# A minibinder against the loop phenylalanine of a Corynebacterium DUF5067 protein

The most distinctive residue of this site is a loop phenylalanine, which two of the binder's helices meet from helical turns spread along both. It belongs to the target, a DUF5067 domain-containing protein from Corynebacterium, possibly represented here by a single domain. The structures and binding effects below are model predictions, so experiments could disagree.

Target sequence: MRTSLFATLILSATILSGCASNATTTNETLAGITQTLTIEAEEQSDFNPTFAEGTLHMGDFSITIVDSRTLAPGEPGNELGTTPVQAFWYDVTNHSDKIVTTSEFFSYFKAVQDNDPNLLNSLIAVFSPDPALEALELEEIKNGGTVRGAIAYELSDDITPVTLIARDPLAGTEYGRQEFPLGAPEHL

Starting binder: DILRYLQQIFIEALRKARRYFSSGGENQAEKYKIAKYFIKKLQQTDDPEVAEAIVEEFIQPLEEIQ

Structure prediction before any mutation:
Amino acid sequence: MRTSLFATLILSATILSGCASNATTTNETLAGITQTLTIEAEEQSDFNPTFAEGTLHMGDFSITIVDSRTLAPGEPGNELGTTPVQAFWYDVTNHSDKIVTTSEFFSYFKAVQDNDPNLLNSLIAVFSPDPALEALELEEIKNGGTVRGAIAYELSDDITPVTLIARDPLAGTEYGRQEFPLGAPEHL
Amino acid sequence: DILRYLQQIFIEALRKARRYFSSGGENQAEKYKIAKYFIKKLQQTDDPEVAEAIVEEFIQPLEEIQ
């Protein structure tokens, strides 16, 4: 349920102005409520979370994919792995006074390889390719600040591009998706 | 916020697993396989109580290997 419904309940402050006792005031109050709802709808229409051209825009924060690489088993960033991984580096920018961390990526993105006629093959995140960035993943980003994160996904095959899908983790509403080609892995 | 709490559980589990593997010693490959299994299970739930149970399950096997 969106918080804007509570904004409608806060407009119950109109009741405190005594609008029920004055028909003219009631009409203007109703027109004001309608205008407020129209403004909120227009803002929501203009303020629509999207993932395109490597950037997720959430309003309160944004996430930009800045690098994508395939790491072979044993390579720096995949030292403990027995399979290749696809690693992503991304910048998270906080546009608000709310708590934002680079771990927002974990909530809003899923990775898949579309290599089965009946299933999207969901990939699991494994150990970060960049331990220094992993150490920062719970630190709060200041309003206007940008902090880099990194994540790696275990590949299910070595030929299918990885698709990042951005969506609301609770409602499932998709904000967009983008394919990322595998680096031509010289070690596979 | 349920999302924030799940993020924290996941990142802390990754950090613990990395320190455990990075300490060296025997059976590093088996420690890695066990940790990866539990990291996968954490990613398949949106229930904090289930996530907490998975973390407890994850720590116990790692302690037994050391």

That phenylalanine is Phe127. The binder has 66 residues, and every residue numbered higher below is the target's. Each step mutates the template, meaning the best binder so far.

## Helix 1 and the rim of the site

Step 1 is Leu3→Phe + Gln8→Ile + Phe21→Tyr + Tyr32→Met, and it raises a flag for a possible large loss of predicted affinity. In the template, Leu3 rests against Pro169 and Leu170, Gln8 grazes Leu138, and the rings of Phe21 and Tyr32 both meet Leu80 and Phe127. The variant cannot be placed reliably, so no single mutation can be blamed.

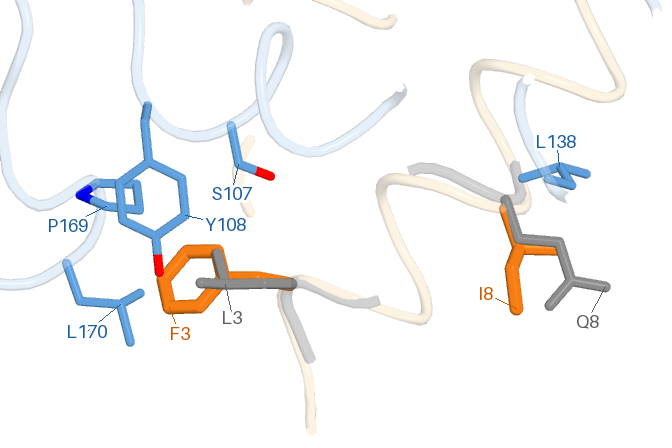
Leu3→Phe and Gln8→Ile laid onto the template's pose near Leu138, Pro169 and Leu170, with old side chains gray, new ones orange and target residues blue. Each close-up shows one of several predicted models, with close polar atoms joined by dashes; some don't hold up in repeat predictions, and the text doesn't count them.

Applied to the template in step 2, Leu3→Met is predicted to disfavor binding. Methionine reaches the same Pro169 and Leu170, so the contacts don't explain the loss. Possibly the branched, less flexible leucine fits this nonpolar patch better.

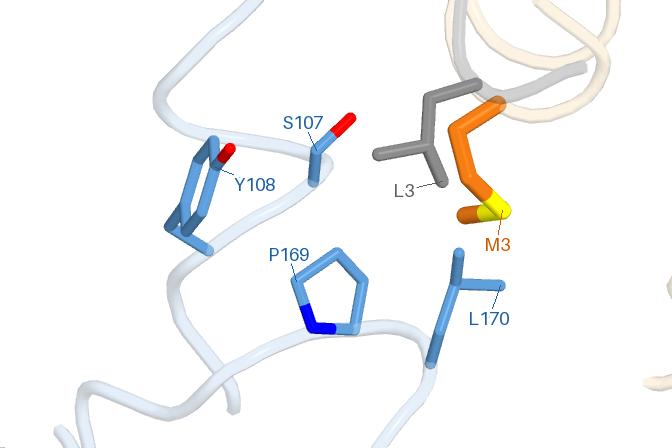
Leu3→Met beside Pro169 and Leu170.

Judged against the template, step 3's Arg4→Met variant has a looser predicted hold. Arg4 forms a salt bridge with Glu104 and a hydrogen bond to the Ile99 backbone. Methionine only leans on Ile99, and the binder's Arg15 also slips off Leu138. A polar side chain probably suits this acidic corner better.

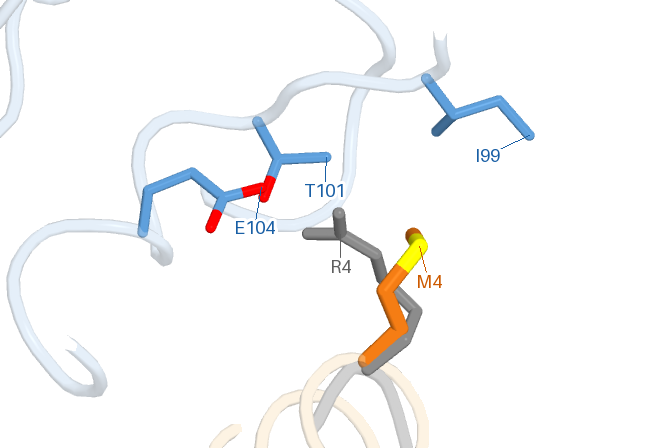
Arg4→Met near Ile99, Thr101 and Glu104.

## Both helices around the Phe127 loop

Given Leu14→Gln + Arg18→Val + Gln28→His + Ile39→Met, the step 4 variant is expected to fall far short of the template. On helix 1, Gln14 trades leucine's contact with Phe127 for a hydrogen bond to the Val126 backbone. Val18 still touches Phe127 but gives up Pro131, the Ser128 backbone hydrogen bond and the Glu134 salt bridge, which Arg15 takes over.

On helix 2, His28 and Tyr32 lose Leu80, while Met39 gains Val126 and Phe127. The losses apparently outweigh the gains, though they can't be ranked.

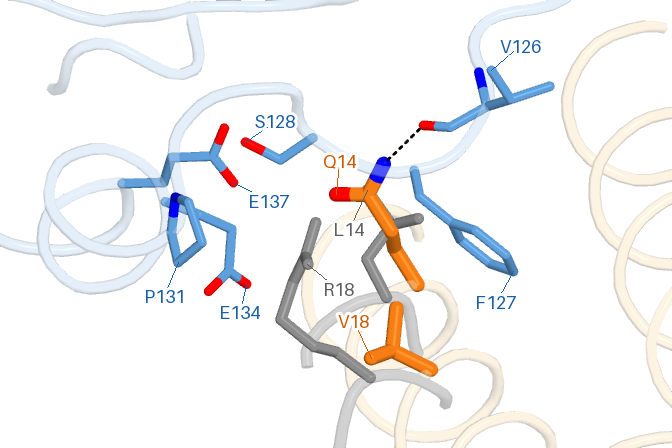
Arg18→Val and Leu14→Gln beside Val126, Phe127, Ser128 and Glu134.

In the step 5 mutant, Phe10→Leu + Ile11→Val + Arg15→Tyr + Lys40→Tyr, predicted binding is greatly diminished. No trustworthy pose emerges. Two side chains shrink: Phe10, which lies against Phe106, and Ile11, which meets Ser103, Glu137 and Leu138. The tyrosines replace Arg15, a hydrogen-bond donor to the Ala135 backbone, and Lys40, which touches Ile124. Thinner packing is one plausible cause.

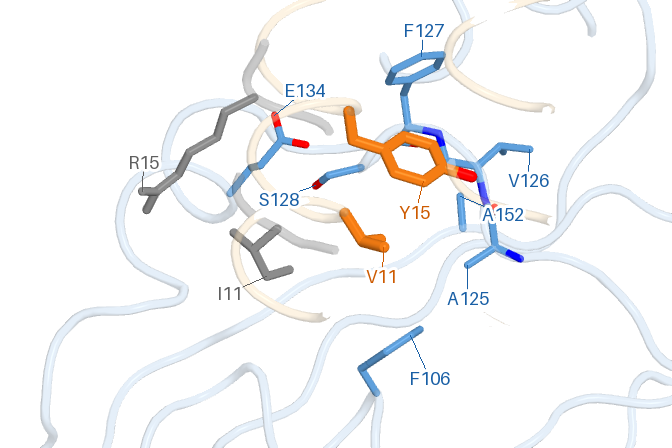
Arg15→Tyr and Ile11→Val laid onto the template's pose, with Phe106, Phe127 and Glu134 among the residues drawn.

When Arg18→Asn + Gln28→Thr + Lys36→Tyr + Gln43→Ala is introduced in step 6, the modelled complex is much weaker. Its geometry is uncertain, but the substitutions remove the charges that pair Arg18 with Glu134 and Lys36 with Glu154. Alanine also lacks the amide that Gln43 offers the Ala125 backbone, and threonine has less reach toward Leu80.

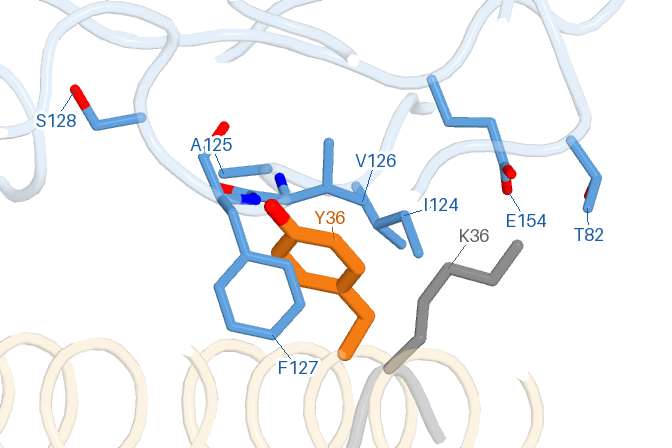
Lys36→Tyr laid onto the template's pose near Val126 and Glu154.

Step 7, Leu3→Asn + Leu14→Met + Arg18→Gln + Lys40→Arg, is flagged for a possible steep drop in predicted affinity. The binder has no dependable placement. Asn3 brings a polar group to the position facing Pro169 and Leu170, and the other mutations alter contacts with Phe127, Glu134 and Ile124. Their effects can't be separated.

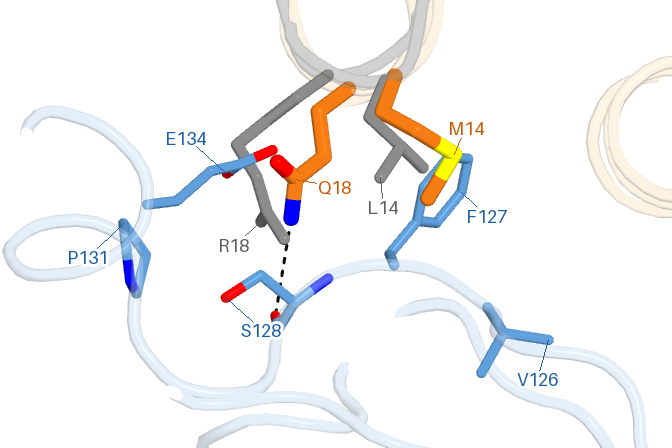
Arg18→Gln and Leu14→Met near Phe127, Ser128 and Glu134.

In step 8, applying Arg4→Lys + Arg18→Ile + Phe21→Leu + Gln43→Leu is predicted to disfavor binding strongly. The pose is again unresolved. Lys4 keeps its charge and Leu21 stays hydrophobic, but Ile18 and Leu43 have no side-chain donors for the Ser128 and Ala125 backbones, which may contribute.

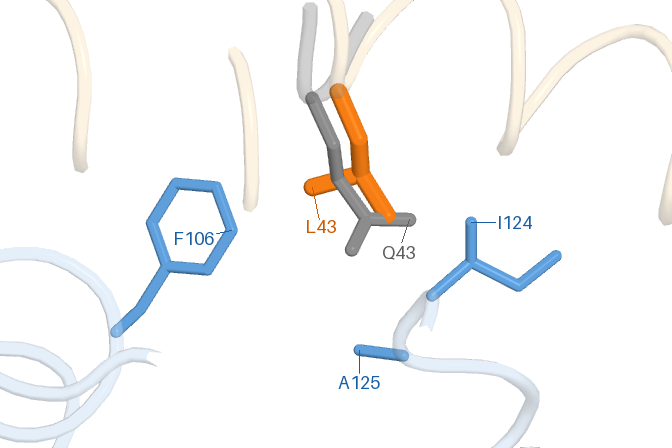
Gln43→Leu laid onto the template's pose beside Phe106, Ile124 and Ala125.

## Along helix 1, from its outer face to Glu134

Next to the template, step 9's Tyr5→Arg variant has a firmer predicted hold. Neither side chain makes lasting contact with the target, and elsewhere Arg18 loses some packing against Glu134, as does Gln43 against Ile124. The contacts don't account for the gain, though arginine might stabilize the helix or complement the target's overall negative charge. This variant becomes the template.

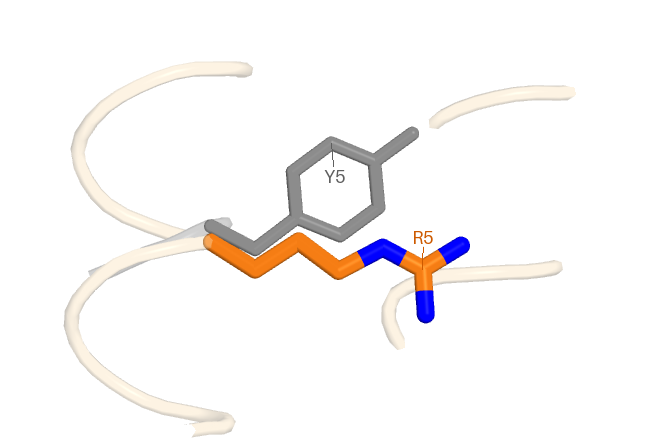
Tyr5→Arg, with no target residue near enough to draw.

With Glu12→Asp + Arg18→His + Gln28→Phe + Ile39→Leu, step 10 is expected to bind far less well than the new template. No reliable arrangement is found. Glu12 only skims Leu138, whereas Gln28 meets Leu80 and Ile39 now meets Phe127. Histidine, shorter and mostly neutral, is unlikely to reproduce Arg18's salt bridge with Glu134, but it is only one suspect.

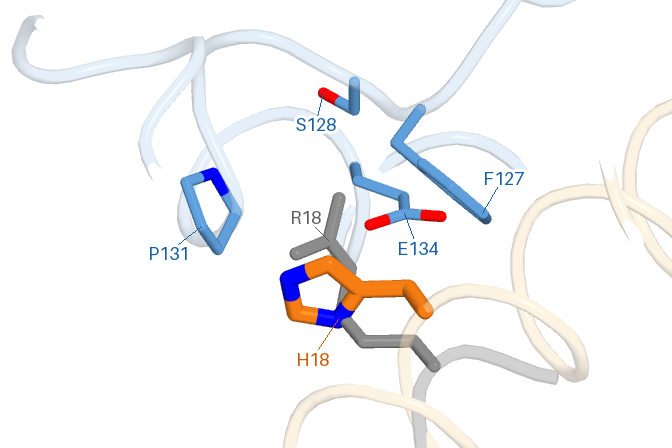
Arg18→His near Phe127, Ser128, Pro131 and Glu134.

Step 11's mutant, Arg18→Met, shows sharply diminished predicted binding. This mutation alone is enough to leave the pose undetermined. Methionine keeps much of arginine's length but can neither donate a hydrogen bond to Ser128 nor pair with Glu134. I infer that, in this template, a purely hydrophobic side chain is a poor match for the spot.

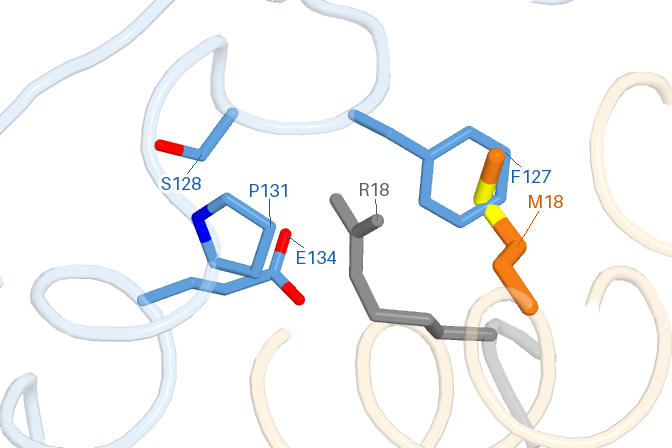
Arg18→Met laid onto the template's pose near Ser128, Pro131 and Glu134.

## The Ser103 helix and the Leu80 loop

Once Gln7→Leu + Phe10→Asp + Tyr32→His + Lys36→Glu is introduced in step 12, the computed complex is far weaker. Without a credible pose, only the chemistry offers clues. Leu7 cannot make glutamine's hydrogen bonds to Ser103, Glu104 and Ser107. Asp10 puts a charge where a ring met Phe106, His32 offers Phe127 a smaller ring, and Glu36 could repel Glu154.

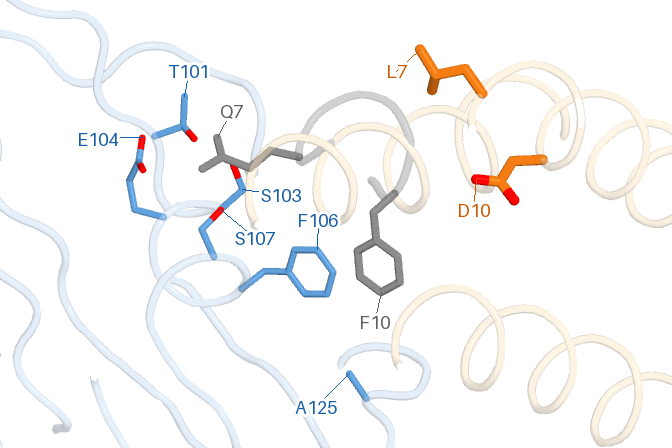
Gln7→Leu and Phe10→Asp laid onto the template's pose near Ser103, Glu104, Phe106 and Ser107.

For step 13, Gln7→Asn + Ile11→Phe + Phe21→Val + Glu56→Asp, the flag is a possible gain in predicted affinity. Asn7 lets go of Glu104 but keeps its hydrogen bonds to Ser103 and Ser107 and adds the Ser103 backbone. Phe11 retains isoleucine's partners and also reaches Phe106. Val21 still touches Leu80 and Phe127, and position 56, on helix 3, stays clear of the target.

Elsewhere, Gln8 settles against Leu138, Leu14 against Val126 and Arg18 against Phe127, while Arg4 loses its polar contacts and Arg15 its bond to Ala135. Fuller packing may explain the gain, but no mutation is isolated. The whole set enters the template.

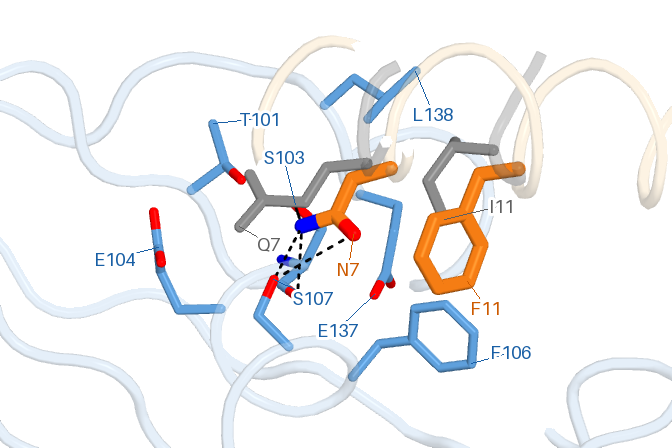
Gln7→Asn and Ile11→Phe against Ser103, Phe106, Ser107, Glu137 and Leu138.

Applied to this template, step 14's Gln8→Leu + Ser22→Lys + Tyr32→Ile + Ile39→Gln is predicted to be roughly binding-neutral. The binder shifts. Ile32 and Gln39 both leave Phe127, with Gln39 moving to Val126, and Leu8 only brushes Leu138. In apparent compensation, Lys22 meets Leu80, Ala35 meets Phe127, Glu12 meets Leu138, and Lys36 hydrogen-bonds to Thr82. The template is unchanged.

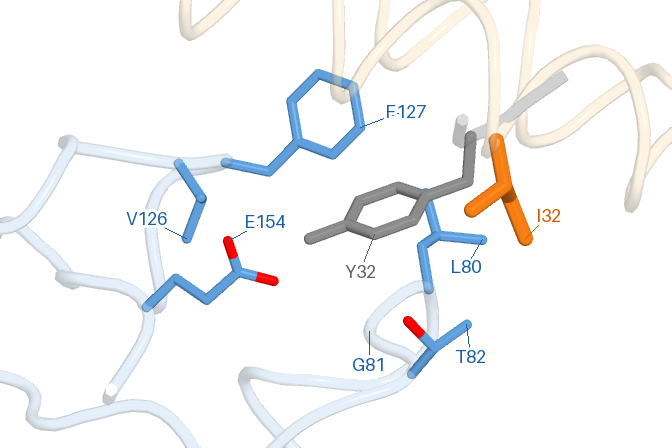
Tyr32→Ile near Leu80, Gly81, Thr82 and Phe127.

## The flanks of Phe127 and Phe106

Compared with the template, step 15's Arg18→Gln variant has a predicted hold neither clearly firmer nor looser. Glutamine stays against Phe127 but loses the Ser128 hydrogen bond and the Glu134 salt bridge, while the binder's Ser22 gains Leu80. Those polar links thus look dispensable here. The contrast with Met18 could reflect glutamine's polarity or the repacked template. Arg18 stays.

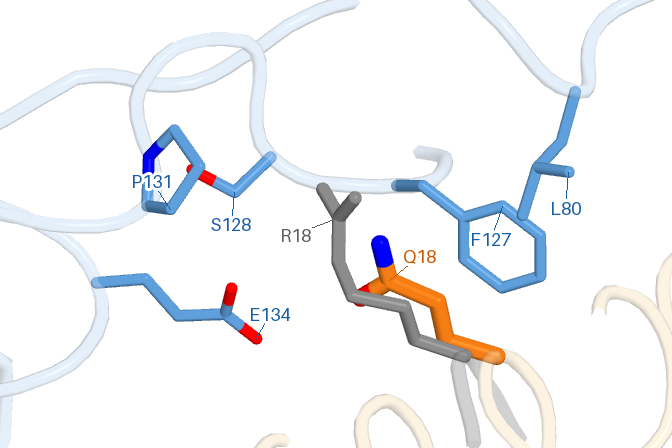
Arg18→Gln beside Phe127, Ser128 and Glu134.

Given Glu12→Asn + Ala17→Ile + Gln43→Trp + Asp46→Gln, step 16 is expected to fall short of the template. Trp43 keeps Phe106 but loses Ile124 and Ala125, including the backbone hydrogen bond. Ile17 touches Phe127 as alanine does, and Asn12 and the loop residue Gln46 merely graze Leu138 and Leu170, respectively. Position 43 is the likeliest cause, though it isn't tested alone.

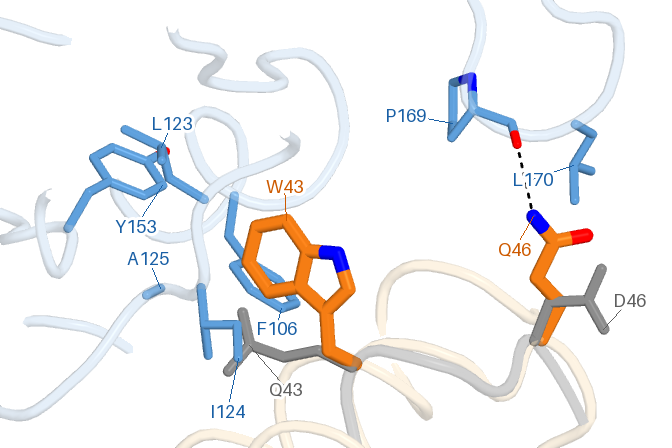
Gln43→Trp and Asp46→Gln near Phe106, Ile124, Ala125 and Leu170.

In step 17's mutant, Gln8→Met + Phe10→Met + Val21→Ile + Ile39→Val, predicted binding is heavily diminished. Met8, Met10 and Ile21 keep their predecessors' partners, while the shorter Val39 drops Phe127. Gln39 gives up that contact in step 14 without a net cost, so the contacts don't fully explain this result. Losing the ring against Phe106 may matter.

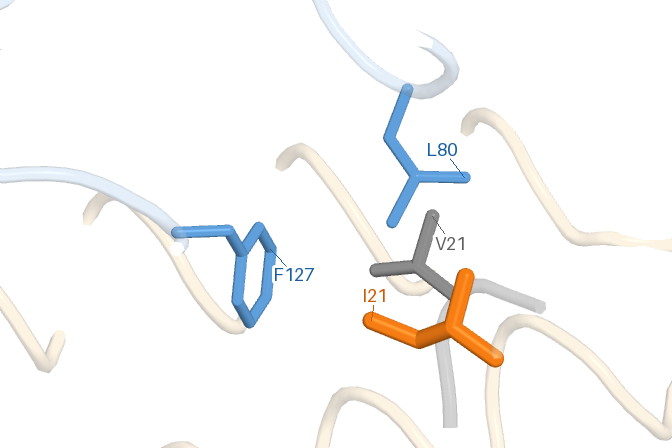
Val21→Ile beside Leu80 and Phe127.

When Arg4→Gln + Asn7→Ala + Gln8→Phe + Gln28→His is introduced in step 18, the modelled complex is about as tight as before. Ala7 forfeits the serine hydrogen bonds, but Gln4 forms new ones with Glu104 and the Ile99 backbone. Phe8 and His28 keep Leu138 and Leu80, respectively. Phe10 also gains Ala125, and Arg15 bonds to the Glu134 backbone. The changes seem to cancel, and the template stays.

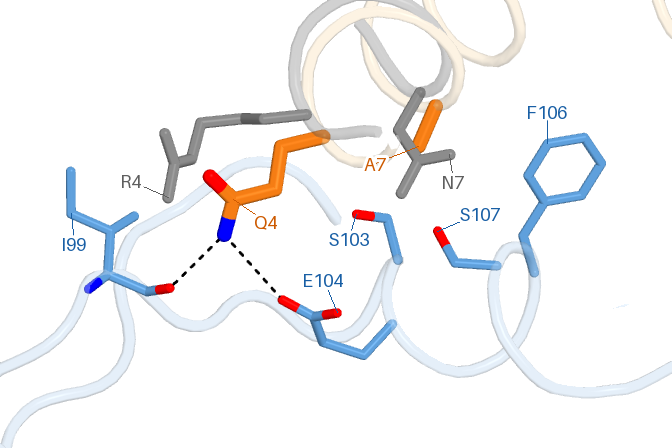
Asn7→Ala and Arg4→Gln near Ile99, Ser103, Glu104 and Ser107.

## The whole interface

The best design overall comes from step 13 and carries Tyr5→Arg + Gln7→Asn + Ile11→Phe + Phe21→Val + Glu56→Asp. It is predicted to bind far better than the starting binder, with a confidently modelled interface.

Final binder: DILRRLNQIFFEALRKARRYVSSGGENQAEKYKIAKYFIKKLQQTDDPEVAEAIVDEFIQPLEEIQ

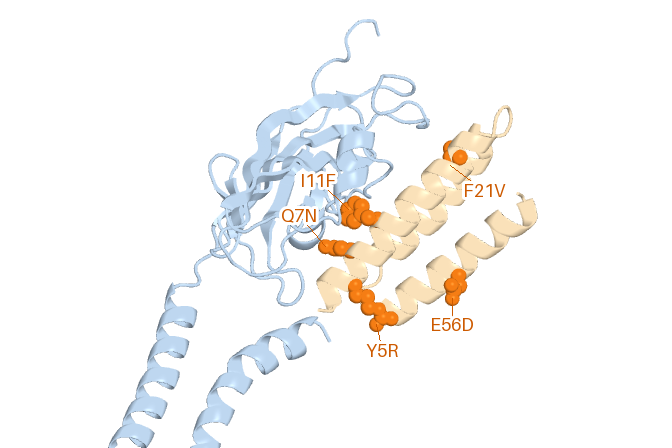
The final complex, with the target pale blue, the binder pale orange and side chains that differ from the start as orange spheres.

The predictions favor a largely hydrophobic cradle for the target's Phe127, built from the binder's Leu14, Ala17, Val21, Tyr32 and Ile39, with some room for rearrangement. They also favor rings at 10 and 11 against Phe106 and leucine at 3 by Pro169. Around this core, the preferred design has Asn7 bonding to the target's serines, Gln43 to the Ala125 backbone, and Lys36 paired with Glu154. Most of these preferences rest on grouped mutations and are tentative.

Positions 4 and 18 appear to want long polar side chains, arginine or, in the later template, glutamine. Arginine is also favored over tyrosine at position 5, off the interface. The clearest thing to avoid is methionine at 3, 4 or 18, each of which lowers predicted binding on its own. With less certainty, the predictions also argue against removing the ring at 10, placing an acid at 36, or losing the amide at 43.